# Mutations at the interface of a nanobody and an Arthrobacter cyclase

The target was a cyclase from Arthrobacter sp. Soil736, possibly a single domain of it.

Target sequence: MFTLQVSYPVRDYAAWKQAFDSDPAGRAASGARSTRVYRDADDENDVAVHLDFDTKDAAAAFLERLRANVWDNPDIMEPLMAAPPTARILEQVASENPVSG

Starting nanobody, numbered sequentially along the chain: DVQLQASGGGSVQAGGSLRLSCVASQNLTRFFLLGWYRQVPGSQRERVALILISIIVLAGSVEGRFTISRDNAKNSIYLQMNNLKPEDSAVYYCRAFQQESYWGQGTQVTVSS

The two are predicted to dock like this:
Amino acid sequence: MFTLQVSYPVRDYAAWKQAFDSDPAGRAASGARSTRVYRDADDENDVAVHLDFDTKDAAAAFLERLRANVWDNPDIMEPLMAAPPTARILEQVASENPVSG
Amino acid sequence: DVQLQASGGGSVQAGGSLRLSCVASQNLTRFFLLGWYRQVPGSQRERVALILISIIVLAGSVEGRFTISRDNAKNSIYLQMNNLKPEDSAVYYCRAFQQESYWGQGTQVTVSS
């Protein structure tokens, strides 16, 4: 399993979240198995998004589409971002599940 | 397929007003970004006014003079242009974006001194 991790330094979380939910990059059709949205516990404008994919190629293809259709469009990014987003693709090599209680 | 039909351009003296309209062939609520751009000969198309979901963004040169709005029942986007200046003369294009861009054919605005 591969995870695309994205860091979004946003100007305003509520505005960013509305734009994210409209799915301008086509996340729903990307093949992502799950999407998780986080924000820093002390700075709600320090946002992270994690998307899980079955393959590295699927994660990379979505990242390229995200760059081409959204991140490379200043009309979208300038009003939403305080700084450029960053991304990396991680391979899961181990996992551990605590006993539920 | 999405089609956009722009209208409302014309000639006006400086200080005047015009209202541009853009009618879409589909419901506007499907689009992430709606807006107006303009282009003078020899320059790239530049942003004028956008509706990005709930955010309105205006170019600095038109703040206080131009207003963008939408009427979802009429599938229409509007640009109200007040206190027009000669530097506002351009072809104005409407745009709708969701994963790809759709552009209107343009409407000419000419402001004389």
């Amino acid at each position: 399993m591969f995870t695309l991790q994205v860091s979004y330094p946003v100007r305003d979380y509520a505005a960013w979240k509305q734009a994210f939910d409209s799915d301008p990059a086509g996340r729903a059709a990307s093949g992502a198995r799950s999407t998780r949205v986080y924000r820093d516990a002390d700075d709600e404008n320090d946002v992270a998004v994690h998307l899980d994919f079955d393959t590295k190629d699927a994660a990379a293809a979505f990242l390229e589409r995200l760059r081409a259709n959204v991140w490379d469009n200043p009309d979208i990014m300038e009003p939403l971002m305080a700084a450029p987003p960053t991304a990396r693709i991680l391979e899961q090599v181990a996992s551990e599940n605590p006993v539920s209680g | 397929d999405v089609q956009l039909q722009a209208s409302g351009g014309g000639s006006v003296q400086a200080g005047g007003s015009l209202r541009l309209s853009c009618v879409a062939s589909q419901n506007l609520t499907r689009f992430f970004l709606l807006g107006w751009y303009r282009q003078v000969p020899g320059s790239q198309r530049e942003r004028v006014a956008l509706i990005l979901i709930s955010i309105i963004v205006l170019a600095g040169s038109v703040e206080g003079r131009f207003t963008i709005s939408r009427d979802n029942a009429k599938n229409s986007i509007y640009l109200q242009m007040n206190n027009l200046k000669p530097e506002d003369s351009a072809v104005y294009y409407c745009r709708a974006f969701q994963q790809e861009s759709y552009w209107g054919q343009g409407t000419q605005v000419t402001v004389s001194s």

All structures and effects on binding described here were computed, and are plausible estimates rather than measurements.

## CDR3 and its partner loops

The first step mutated the binder from F to M at position 32 in CDR1 and from R to Y at position 95 in CDR3. The pair scored above the starting nanobody and became the working design. The flexible methionine kept the phenylalanine's nonpolar contacts with target A19, P24 and I76. The tyrosine gave up a salt bridge to target D75 and only grazed N73. Elsewhere, binder F97 gained packing against target N69, and the backbone of binder Q99 formed hydrogen bonds to target N69 and the P24 backbone. This step alone could not apportion the gain.

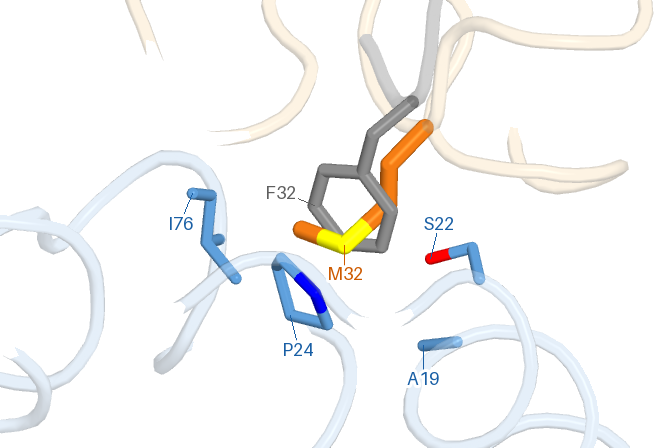
F to M at binder position 32, with the old side chain in gray, the new one in orange, and target A19, S22, P24 and I76 in blue. The close-ups each come from a single predicted structure, whose polar contacts are dashed; the text follows the consensus of the predictions, so the two can differ.

Step 2 combined L to Y at position 52 in CDR2 with Q to R at position 98 in CDR3, and scored far below the working design. The leucine had rested on target I76, P79 and L80, while the glutamine had hydrogen-bonded to the backbone of target S22 and D23. The variant could not be placed reliably on the target, and either mutation might have been responsible.

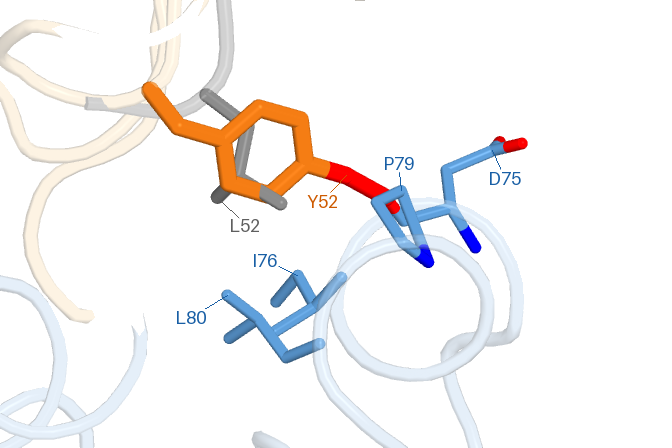
L to Y at position 52, with target D75, I76, P79 and L80.

Step 3, the reversion of Y to R at position 95, scored about level with the working design, which retained Y95. The salt bridge to target D75 returned and binder L33 also reached D75, but binder F97 and Q99 lost their contacts with target N69. Because this variant differed from the start only at position 32, the methionine appeared to account for the earlier gain.

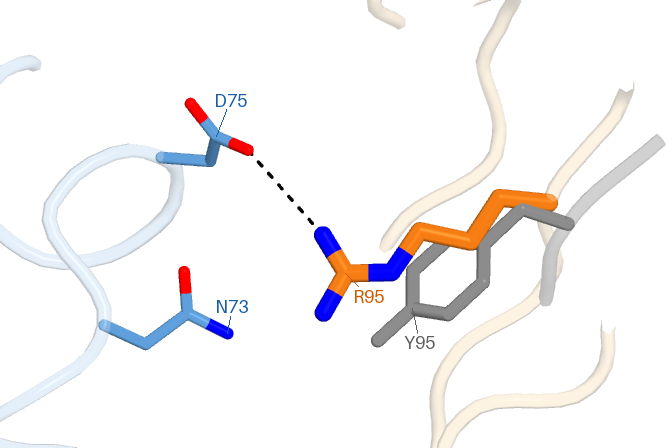
Y to R at position 95, with target N73 and D75.

## CDR2 and position 33 of CDR1

In step 4, I to T at position 53 scored about the same as the working design and was not kept. Like isoleucine, threonine lay against Q18 and A19 on a target helix. Its hydroxyl added a hydrogen bond to Q18, and binder M32 reached target S22. The new bond may merely have repaid the cost of removing water from a polar group.

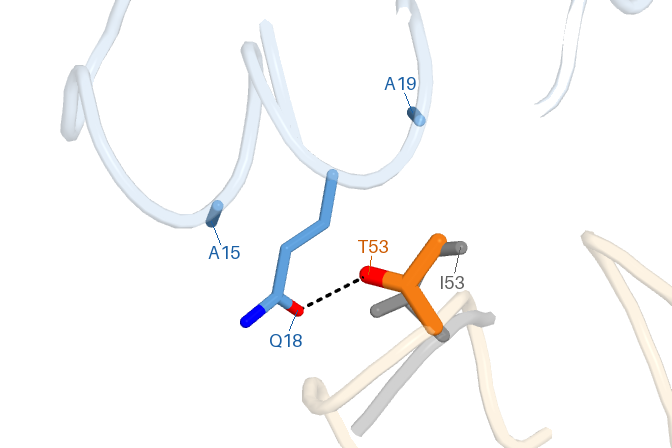
I to T at position 53, beside target A15, Q18 and A19.

Step 5 introduced L to Y at position 52 alone. It scored far below the working design and gave no dependable complex, so this mutation was enough to produce a drop like that of step 2. The nonpolar patch of target I76, P79 and L80 probably suited leucine better than a larger ring with a polar tip.

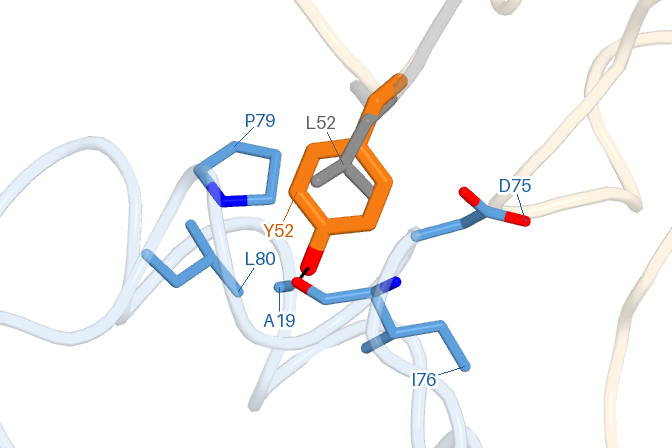
L to Y at position 52, among target A19, D75, I76, P79 and L80.

With L to I at position 33, step 6 scored below the working design. Isoleucine kept the leucine's contact with target I76 and added D75, but binder F97 and Q99 no longer engaged target N69. The same losses had been tolerated in step 3, so the contacts did not fully explain the decline.

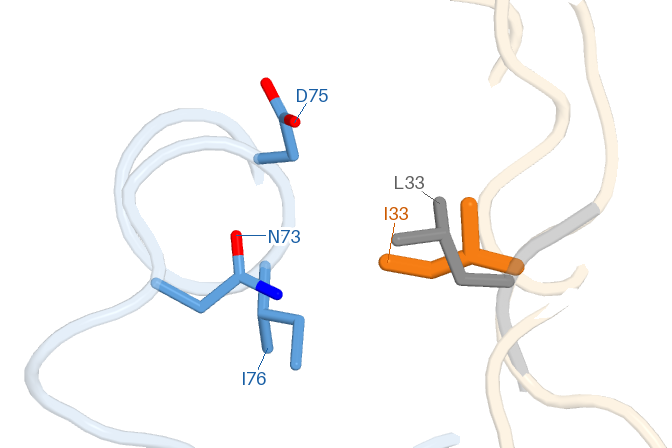
L to I at position 33, near target N73, D75 and I76.

Step 7 changed L to R at position 50 in CDR2 and scored below the working design. Arginine preserved the leucine's packing against target D75 and added a salt bridge to it. Framework residues Y37 and R47 of the binder already engaged that aspartate, so another positive charge nearby may have cost more in repulsion and lost hydration than it returned.

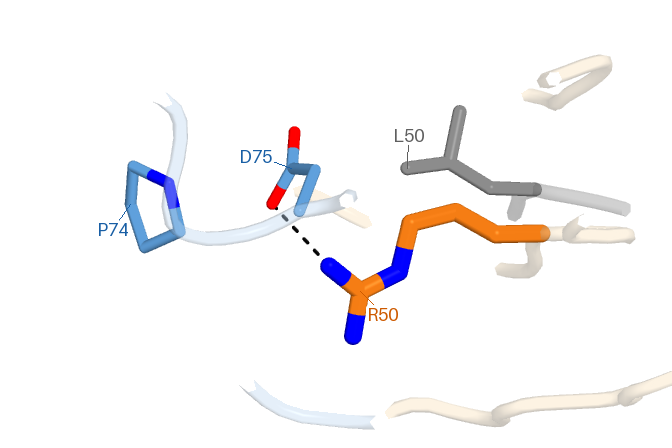
L to R at position 50, with target P74 and D75.

Step 8 paired L to F at position 33 with L to K at position 52. The result scored far below the working design, and its position on the target was uncertain. Both leucines had touched target I76, with binder L52 also covering P79 and L80. A charged lysine would plausibly suit that surface poorly, although this step did not separate the mutations.

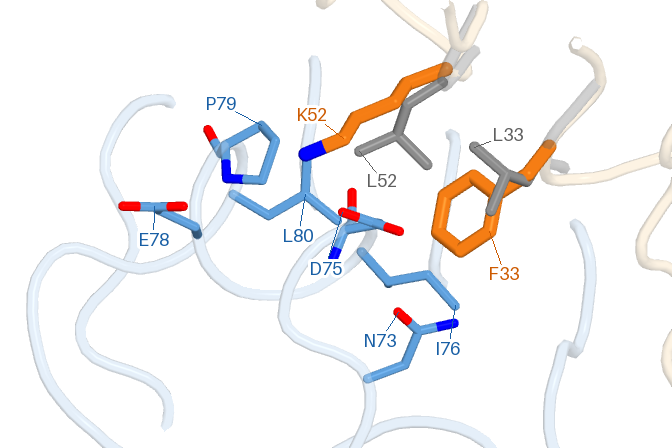
L to F at position 33 and L to K at position 52, overlaid on the working design's pose, with target D75, I76, P79 and L80.

In step 9, L to D at position 33 together with L to R at position 52 also scored far below the working design. No reliable binding arrangement emerged. Both mutations put charges where leucines had met target I76, and the expense of burying either could have disrupted the interface.

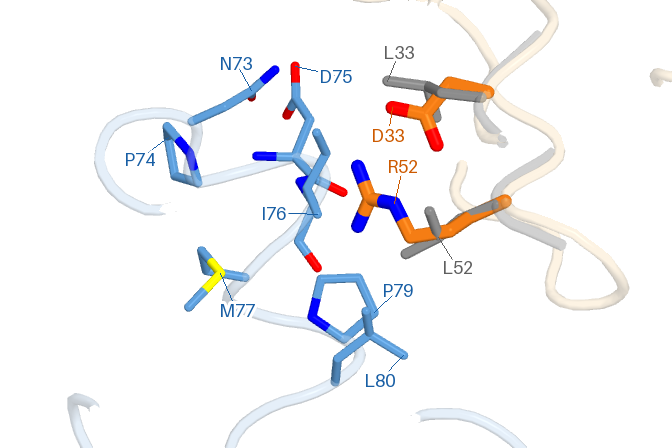
L to D at position 33 and L to R at position 52, overlaid on the working design's pose, with target D75, I76, P79 and L80.

Step 10 joined L to R at position 52 with I to R at position 53, scoring far below the working design. The original side chains had covered target I76, P79 and L80 on one side and Q18 and A19 on the other. The new contacts could not be assigned with confidence, but adjacent arginines were probably too long and too charged for this site.

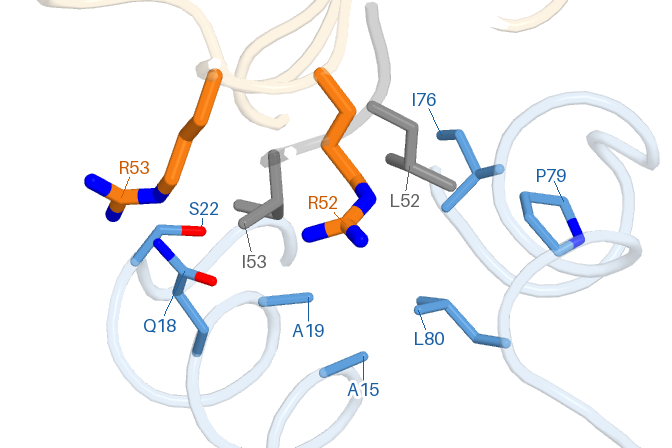
L to R at position 52 and I to R at position 53, with target Q18, A19, I76, P79 and L80.

## CDR3 at the target backbone

Step 11, Q to N at position 98, scored above the working design and was carried forward. Glutamine had hydrogen-bonded to the backbone of target S22 and D23, whereas asparagine bonded only to that of S22. The contacts offered no clear reason for the gain, though the shorter amide may have fitted with less strain or less loss of flexibility.

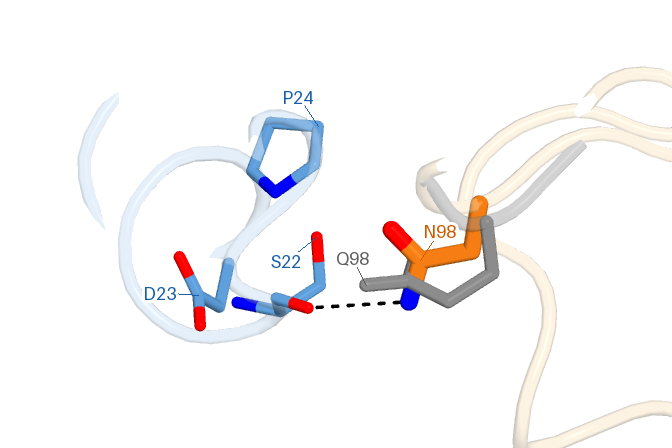
Q to N at position 98, beside target S22, D23 and P24.

## CDR2 and CDR1 along the target helices

Mutating I to Y at position 55 in step 12 gave a variant that scored far below the working design. Isoleucine had leaned on target P79, while tyrosine contacted A15 and L80 instead. The ring may have been too bulky to preserve the fit of CDR2 against the proline.

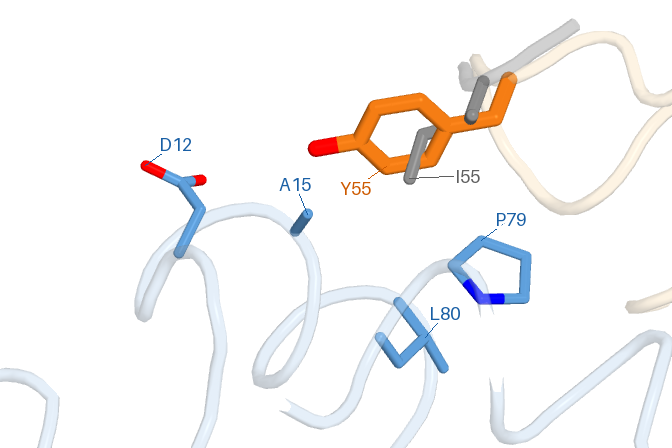
I to Y at position 55, with target D12, A15, P79 and L80.

Step 13, L to W at position 52, scored far below the working design. The leucine's packing against target I76, P79 and L80 gave way to a complex too uncertain to interpret. Since tryptophan is largely nonpolar, this suggested that size and shape mattered here, and that hydrophobicity alone was insufficient.

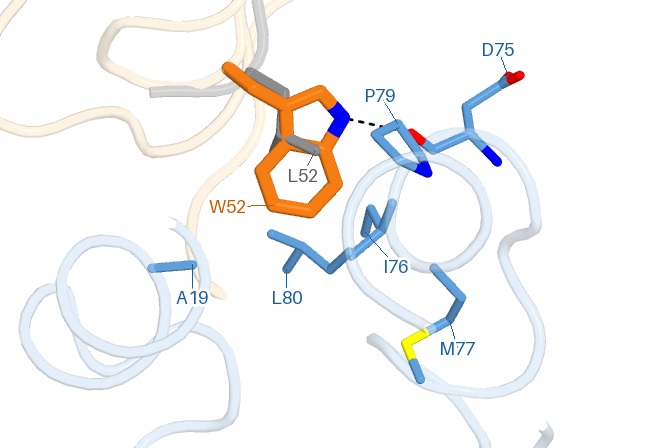
L to W at position 52, among target A19, I76, P79 and L80.

Made alone in step 14, L to F at position 33 scored below the working design. The ring kept the contact with target I76 and extended to D75, while binder R47 lost its packing against that aspartate, possibly through crowding. The decline was milder than in step 8, implying that the lysine at position 52 had contributed to that larger drop.

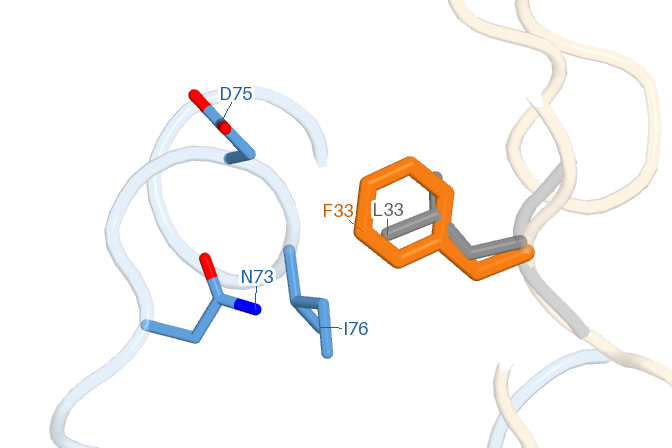
L to F at position 33, near target N73, D75 and I76.

Step 15 changed I to V at position 53. This variant scored above the working design and replaced it. Valine, one carbon smaller, still packed against target Q18 and A19, and neighboring binder S54 gained a hydrogen bond to Q18. Trimming the side chain may have let CDR2 settle against the helix without the added polarity of the similarly sized threonine.

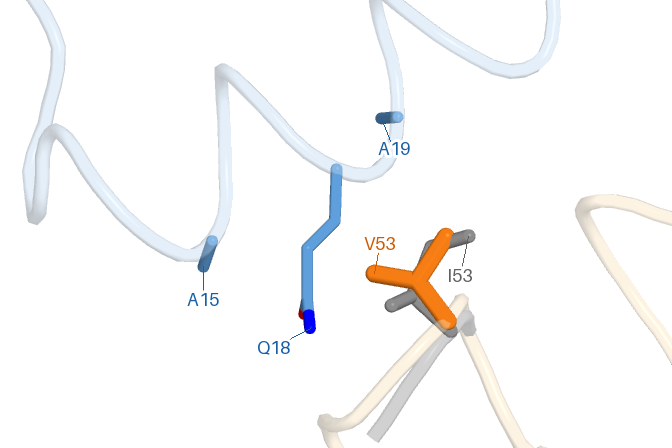
I to V at position 53, beside target A15, Q18 and A19.

## CDR1 and CDR3 around target I76

In step 16, M to Y at position 32 scored far below the working design. Methionine had nestled among target A19, S22, P24 and I76, but the tyrosine variant had no trustworthy placement. Phenylalanine had fitted here in the starting nanobody, so the hydroxyl's extra length and polarity were a plausible cause, although other positions had since changed.

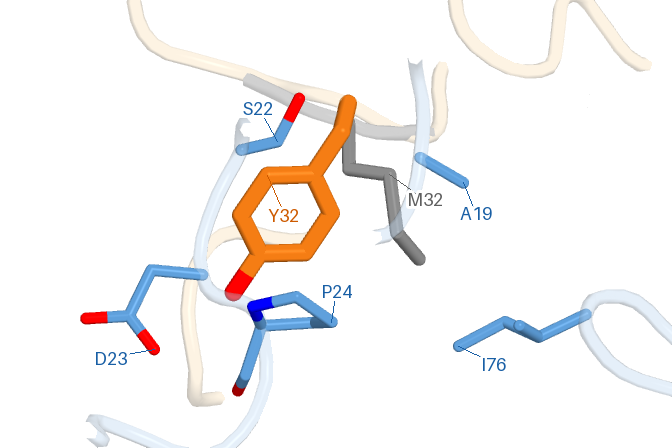
M to Y at position 32, with target A19, S22, P24 and I76.

Step 17 introduced F to H at position 97, which scored below the working design. Phenylalanine had packed against target N69 and I76, whereas histidine only brushed them, and binder M32 lost contact with target S22. The smaller, more polar ring probably covered this surface less well.

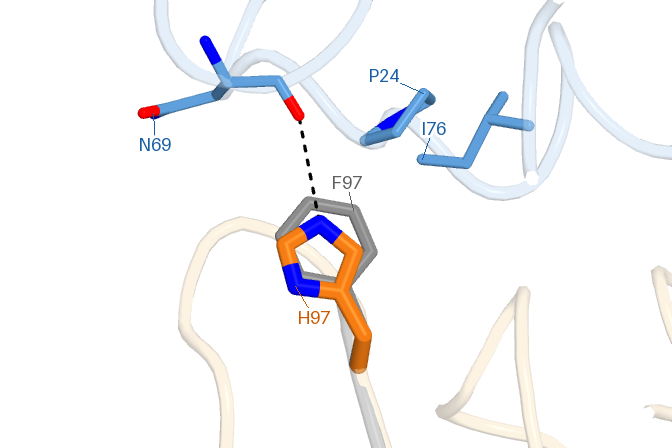
F to H at position 97, near target P24, N69 and I76.

## The whole interface

The best design was that of step 15, which scored far above the starting nanobody and had a confidently predicted interface. It carried F to M at position 32, I to V at position 53, R to Y at position 95 and Q to N at position 98.

Final sequence: DVQLQASGGGSVQAGGSLRLSCVASQNLTRFMLLGWYRQVPGSQRERVALILVSIIVLAGSVEGRFTISRDNAKNSIYLQMNNLKPEDSAVYYCYAFNQESYWGQGTQVTVSS

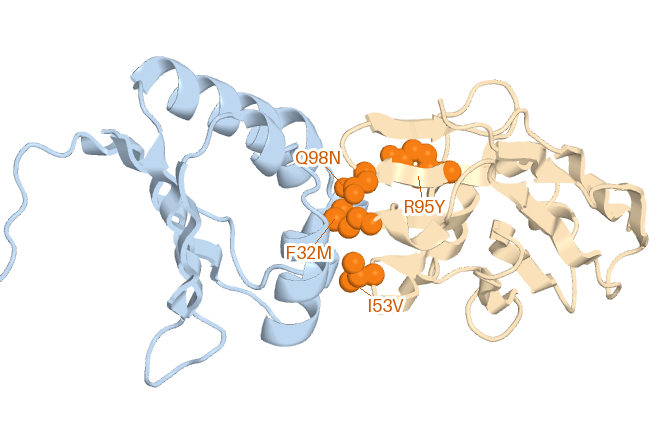
The final complex, with the target in pale blue, the binder in pale orange and the side chains that differ from the start as orange spheres.

The predictions favored closely fitting nonpolar side chains around target I76: methionine at binder position 32, leucine at 33 and 52, and phenylalanine at 97. Along the helices, they preferred valine at binder position 53 against target Q18 and A19, and isoleucine at 55 against A15 and P79. Binder V57, never varied, also met P79.

Among the polar contacts, the predictions favored a short amide at binder position 98, bonded to the backbone of target S22. Binder Y37 and R47 held target D75, binder S54 bonded to target Q18, and binder Q99 engaged the target loop at D23 and P24, though none of these was mutated. Position 95 accepted arginine or tyrosine about equally.

The predictions disfavored aromatic rings at binder positions 33, 52 and 55, tyrosine at 32, isoleucine at 33, arginine at 50 and histidine at 97. Charges at 33, 52 and 53 also fared poorly, although they were tested only in paired mutations. Overall, predicted binding improved with modest moves to slimmer side chains of similar chemistry, and gained nothing from extra salt bridges to target D75.